# Designing a minibinder against thymidylate kinase

The target is a thymidylate kinase from Micrococcaceae, an enzyme that phosphorylates thymidine monophosphate. The site combines a partly aromatic cleft, charged side chains and several flanking loops, and a 64-residue minibinder meets it with two helices.

Target sequence: MKGCVVTGLFVVFEGADGTGKSTQVDAVSATLRAAGHDVVVTREPGGSVVAEKLRSLVLDPAHEISPITEALIFAAARADHIEKTIAPALAAGQIVISDRFVGSSIAYQSAGRGLSRETIVNINAYATAGLTPDVTVVLDLDESVAGRRRVERAELTDRMESAPEGFQDAVRASFLAQVQAAPERHLVVDAAQTPEAITHQIVTHLSTKYGVCIA

Starting binder sequence: MDDDDDDESRRRRREMRRLLWMYWWRLELLMDNDDDDDEEDRELLRAWERRLRRMRREFRRMER

The two are predicted to dock like this:
Amino acid sequence: MKGCVVTGLFVVFEGADGTGKSTQVDAVSATLRAAGHDVVVTREPGGSVVAEKLRSLVLDPAHEISPITEALIFAAARADHIEKTIAPALAAGQIVISDRFVGSSIAYQSAGRGLSRETIVNINAYATAGLTPDVTVVLDLDESVAGRRRVERAELTDRMESAPEGFQDAVRASFLAQVQAAPERHLVVDAAQTPEAITHQIVTHLSTKYGVCIA
Amino acid sequence: MDDDDDDESRRRRREMRRLLWMYWWRLELLMDNDDDDDEEDRELLRAWERRLRRMRREFRRMER
Repeated sequence: MKGCVVTGLFVVFEGADGTGKSTQVDAVSATLRAAGHDVVVTREPGGSVVAEKLRSLVLDPAHEISPITEALIFAAARADHIEKTIAPALAAGQIVISDRFVGSSIAYQSAGRGLSRETIVNINAYATAGLTPDVTVVLDLDESVAGRRRVERAELTDRMESAPEGFQDAVRASFLAQVQAAPERHLVVDAAQTPEAITHQIVTHLSTKYGVCIA
Repeated sequence: MDDDDDDESRRRRREMRRLLWMYWWRLELLMDNDDDDDEEDRELLRAWERRLRRMRREFRRMER
């Protein structure tokens, strides 16, 4: 690690279903580990014992949970995830790759759901205690292409139909608005590219901007 | 009189649309987990798919 020391880097992946987000989390983490970096891969909601229990509670269809209760549970899970997993890993000099973070709460919990963006931001300000990703990678894909990927996956797994009308467009618009509000902390990637090209673009960005040496 | 019915019908449709969006988010979180051996997440995914199918049928009936 001579000349390329990374002392804690918090990387978040965001994107709607069908953009290949989990594939890229896996590929980017594998590339960084092969280059000798110490990488912690995690996810939200989840990533700590308490956060995983809160995930199970909110995702259980037996429970009727209001939008505000959902937002508070996700934020509580996030607070524990930061305390038990993310913050300690960053303090140890590790690269943390999280599959989703606050950006998902803004995109999914406020866009047309009766909760304001301001409410979601304020709730999560307590949960994060000032922790902000160094970079958020937004995988962006036109809905027609994302829809085809979901149909192909559904045929293999007997999965369900497309999302409710307007849902994916609203989520996509929210992510892009978040990018526009803080472009220096975001990387937008065209997810219509090949997976290999997407991985290369992300890794090059980390190398160029944050000194994450690959060779 | 008729305006009240139209406003109530429009309000009910907006509320159902919001619920569909809220619950679809839960489905997306379960689909993020591609570990085929996670039986709990797979069972939850199927349960939410069934619930969303029922809600979509009900939503369509509300539009008639």

All structures and binding effects described here are computed, and none has been measured. Each mutant is built from and compared with the current lead, which at first is the starting binder.

## The aromatic face of the first helix

What does Trp21→Leu do in the binder's first helix? It is predicted to be harmful. Tryptophan lies against the target's Ala111, Pro164, Gly166, Phe167 and Ala170. Leucine keeps the proline and phenylalanine but trades the rest for the target's Gly112 and Arg113, which suggests that a broad ring covers this surface better.

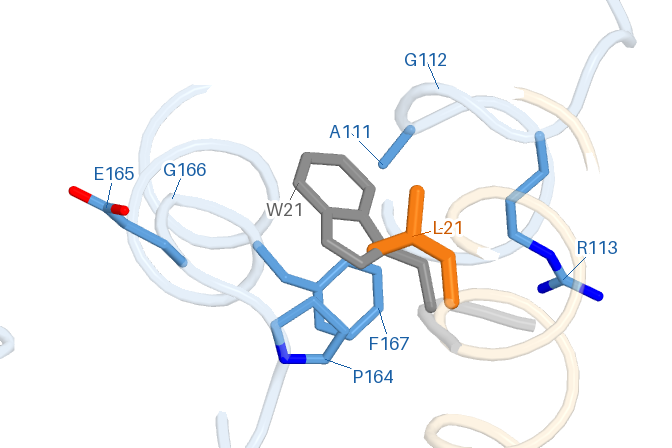
Trp21→Leu, with the old side chain gray, the new one orange, and target residues including Ala111, Pro164 and Phe167 blue. Here and below, any dashes link polar atoms that lie close in one sampled model; the text counts only contacts that most of the models share.

How does Trp25→Ser + Glu28→Gln fare, further along that helix? The prediction is that it is harmful. Serine gives up packing against the target's Phe74, Arg100 and Ser104, though it hydrogen-bonds to Arg113. Glutamine loses the glutamate's hydrogen bonds to the target's Tyr108, Gln168 and Asp17 backbone. Either mutation could be responsible.

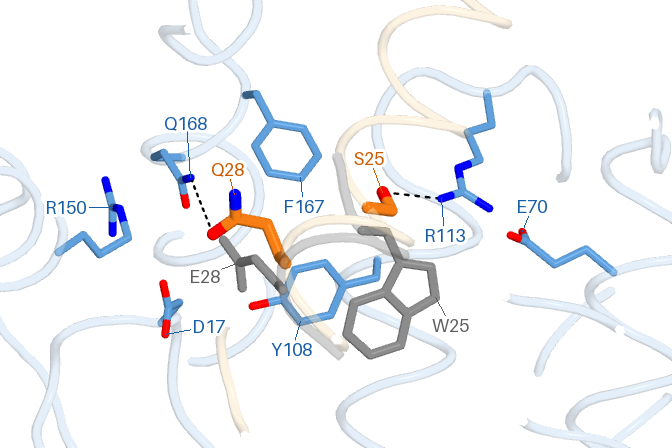
Trp25→Ser + Glu28→Gln among the target's Asp17, Tyr108, Arg113, Phe167 and Gln168.

## The flanking loops and the cleft between them

What follows from Leu44→Ala in the second helix? This mutant is predicted to be harmless, about level with the current lead, and is not carried forward. Alanine still rests on the target's Pro61, so that contact seems not to need a long side chain.

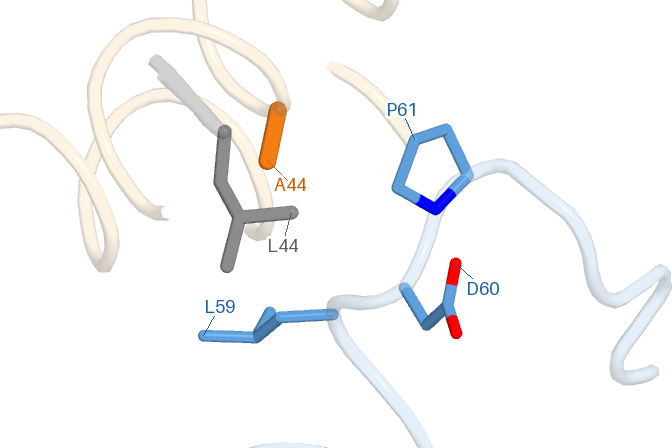
Leu44→Ala beside the target's Leu59, Asp60 and Pro61.

And Trp24→Phe + Arg51→Tyr, with a mutation in each helix? The pair is predicted to be very harmful. The smaller ring at 24 stays on the target's Ser162, Ala163 and Pro164 but no longer reaches Met160 or Phe167. Tyrosine leans on the target's Pro61, where arginine made a backbone hydrogen bond. Both losses are plausible causes.

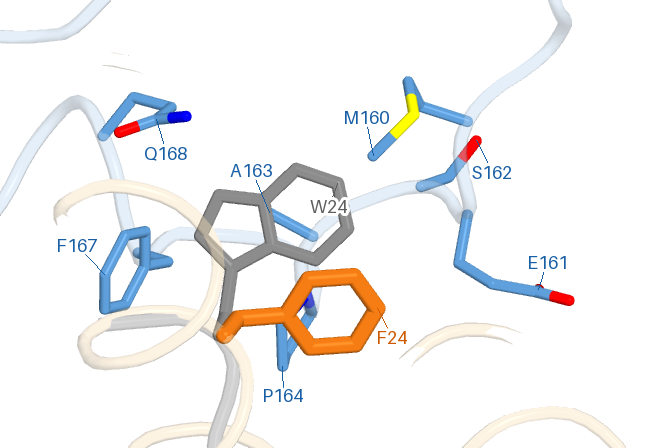
Trp24→Phe with the target's loop from Met160 to Pro164, and its Phe167.

Does Leu29→Val, in the first helix, make a difference? It is predicted to be harmless, and the current lead stays. Like leucine, valine sits against the target's Pro45, Leu59 and Phe74, while its backbone hydrogen-bonds to Arg55. A slightly smaller hydrophobic group apparently does the same job.

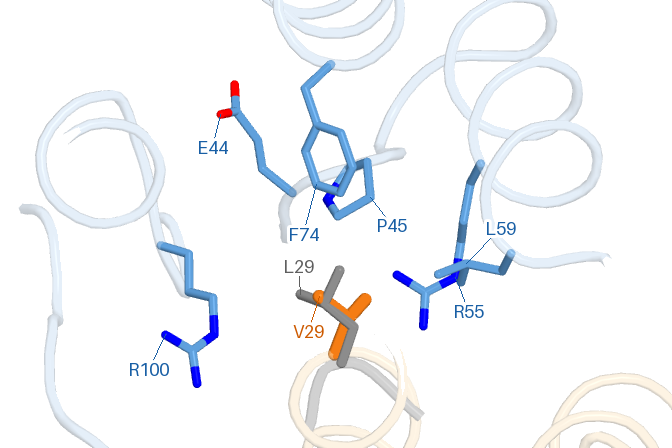
Leu29→Val near the target's Pro45, Arg55, Leu59 and Phe74.

What about Leu52→Lys in the second helix? The predicted effect is strongly harmful. Leucine packs against the target's Met160, whereas lysine only grazes Glu161. The binder's Trp24 and Arg56 also lose touch with that methionine. A charged tip is probably a poor partner for this nonpolar patch.

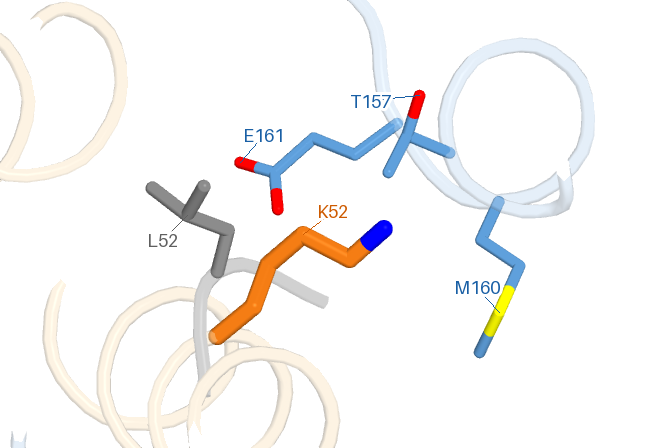
Leu52→Lys beside the target's Thr157, Met160 and Glu161.

## The rim of the interface

How does the first helix take Arg18→Ser? The mutation is computed to be harmless, with no real gain, and is set aside. Arginine lies against the target's Arg113, and serine instead hydrogen-bonds to that residue's backbone. One contact may simply compensate for the other.

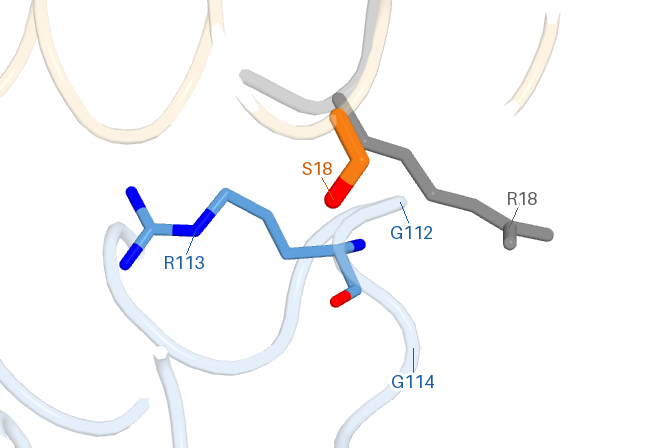
Arg18→Ser next to the target's Gly112, Arg113 and Gly114.

What happens with Glu40→Ser + Leu44→Phe in the second helix? Together they are predicted to be harmless, leaving the current lead in place. The glutamate only brushes the target's Ser56, so there is little to lose. Phenylalanine extends from the target's Pro61 onto Leu59 and Asp60, yet the wider contact brings the pair no evident advantage.

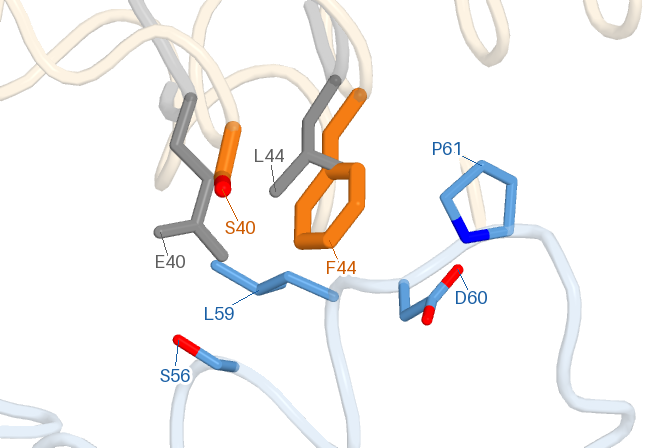
Glu40→Ser + Leu44→Phe with the target's Ser56, Leu59, Asp60 and Pro61.

## The hydrophobic contacts of the first helix

What does Leu29→Phe do? It is predicted to be severely harmful. The binder can no longer be placed reliably on the target, so there are no new contacts to read. Since leucine and valine both fit among the target's Pro45, Leu59 and Phe74, a rigid ring may be too bulky there.

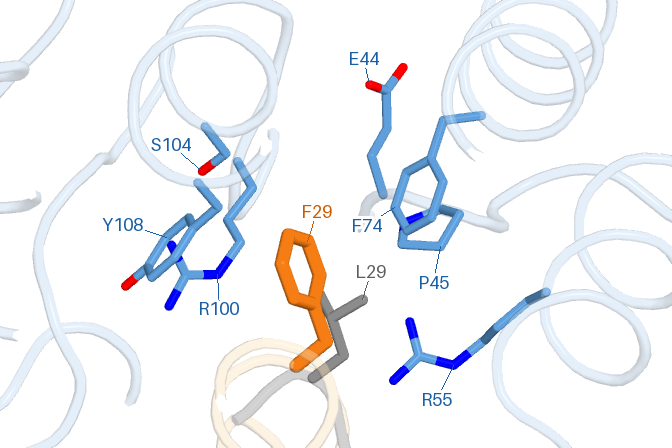
Leu29→Phe with the target's Pro45, Phe74, Arg100 and Tyr108.

How about Leu29→Thr + Leu44→Ile? This mutant is also predicted to be very harmful, and its position on the target is uncertain. Threonine resembles valine in shape but would bring a hydroxyl into a greasy pocket. Binder position 44 has tolerated both alanine and phenylalanine, so suspicion falls on threonine, although it is not tested alone.

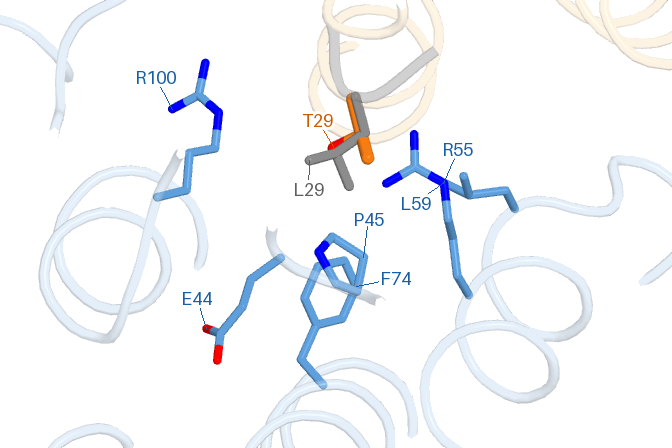
Leu29→Thr with the target's Pro45, Arg55, Leu59 and Phe74.

Where does Trp21→Phe + Arg53→Lys leave the design? The combination is predicted to be harmful. Phenylalanine keeps the target's Pro164, Gly166 and Phe167 but misses Ala111 and Ala170. In the second helix, lysine loses the arginine's contact with the target's Met160 and sits near the similarly charged Arg159. Reduced coverage and repulsion could each contribute.

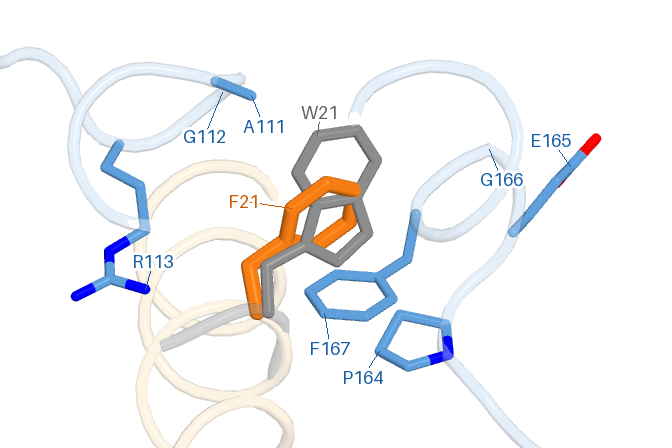
Trp21→Phe among the target's Ala111, Pro164, Gly166 and Phe167.

## The charged edge and the adjoining cleft

What comes of Asn33→Arg, toward the end of the first helix? It is predicted to be helpful, and this mutant becomes the current lead. Asparagine scarcely reaches the target's Arg43. Arginine runs alongside the target's Arg43 and Arg55, hydrogen-bonds to the Pro45 backbone and forms a salt bridge with Glu52. The binder's Asp36 also pairs with the target's Arg43. These gains appear to outweigh the crowding of positive charges.

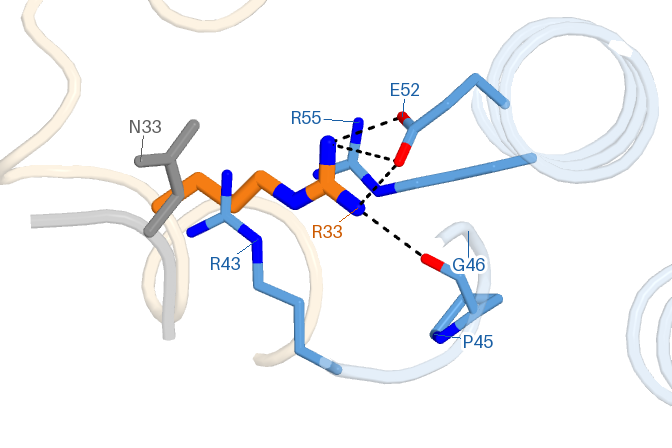
Asn33→Arg among the target's Arg43, Pro45, Glu52 and Arg55.

With the binder's Arg33 in place, what does Trp24→Lys + Trp25→Asn do? It is predicted to be highly harmful, and no dependable arrangement of the complex emerges. In the current lead, Trp24 covers the target's Met160 loop and Phe167, while Trp25 meets the target's Arg100 and Tyr108. Polar replacements probably remove too much of this packing.

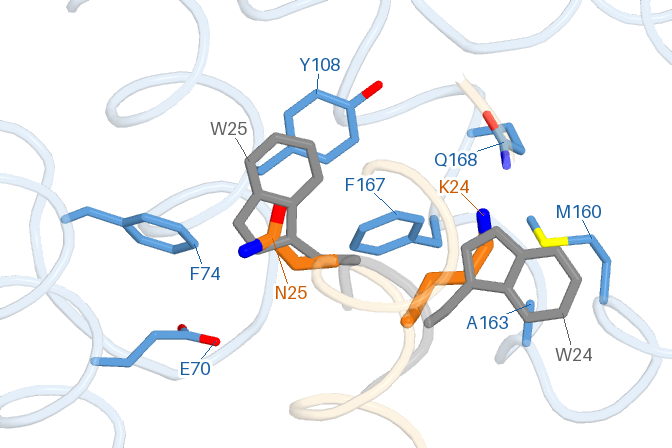
Trp24→Lys + Trp25→Asn with the target's Phe74, Tyr108, Met160 and Phe167.

Does Asp32→Glu + Glu49→Gln shift the balance? It is predicted to be harmless, much the same as the current lead, and is not kept. The longer acid at 32 preserves the salt bridge to the target's Arg100. In the second helix, glutamine lets go of the target's Met160, while the binder's Arg53 gains a possibly compensating salt bridge to the target's Glu161.

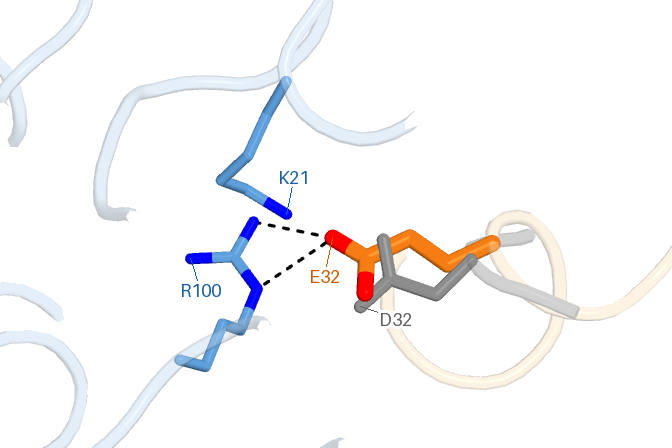
Asp32→Glu beside the target's Lys21 and Arg100.

What is the effect of Trp25→Phe + Arg56→Met? The pair is predicted to be helpful, and both mutations join the current lead. Phenylalanine keeps the target's Tyr108 and exchanges Arg100 for Phe74 and Gln109, while the binder's Glu28 gains a salt bridge to that arginine. In the second helix, methionine gives up hydrogen bonds to the target's Ser162 and only skims its loop. The smaller ring may fit the cleft better, but neither mutation can be credited alone.

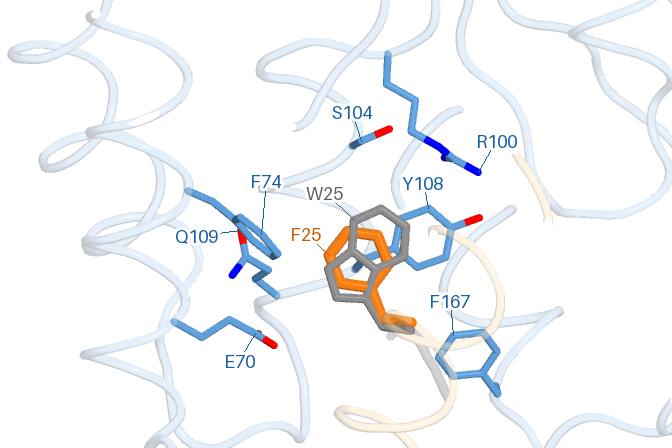
Trp25→Phe among the target's Phe74, Arg100, Tyr108 and Gln109.

## The interface as a whole

The best design overall carries Trp25→Phe + Asn33→Arg + Arg56→Met. It is predicted to improve on the start, and its interface is modelled with confidence.

Final binder sequence: MDDDDDDESRRRRREMRRLLWMYWFRLELLMDRDDDDDEEDRELLRAWERRLRRMMREFRRMER

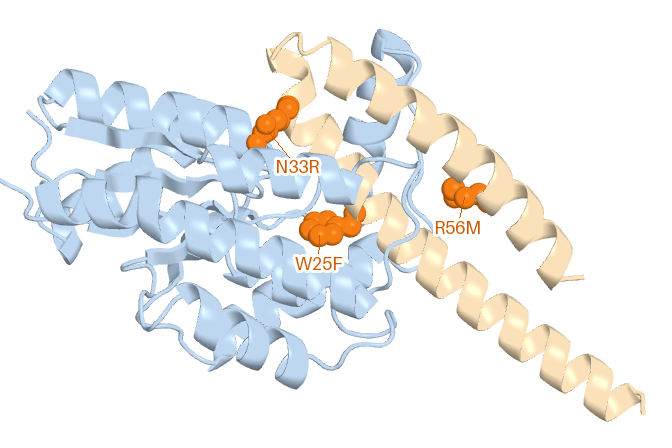
The final complex, with the target pale blue, the binder pale orange and the side chains that differ from the start as orange spheres.

So what does this target want? The predictions favor an aromatic face on the binder's first helix: tryptophans at 21 and 24 around the target's Pro164 and Phe167, and a ring at 25 against its Tyr108, with phenylalanine doing best when paired with methionine at 56. Binder position 29 suits a modest aliphatic side chain, leucine or valine.

Around that core, the predictions favor arginine at binder position 33, reaching the target's Glu52, and leucine at 52, against its Met160. The best design also keeps acids at 28 and 32 near the target's Arg100. Binder positions 18 and 44 look more forgiving.

The predictions argue against a ring at binder position 29, lysine at 52 and a smaller side chain at 21. On the weaker evidence of paired mutations, they also discourage shrinking the ring at 24 or placing polar side chains at 24, 25 or 29.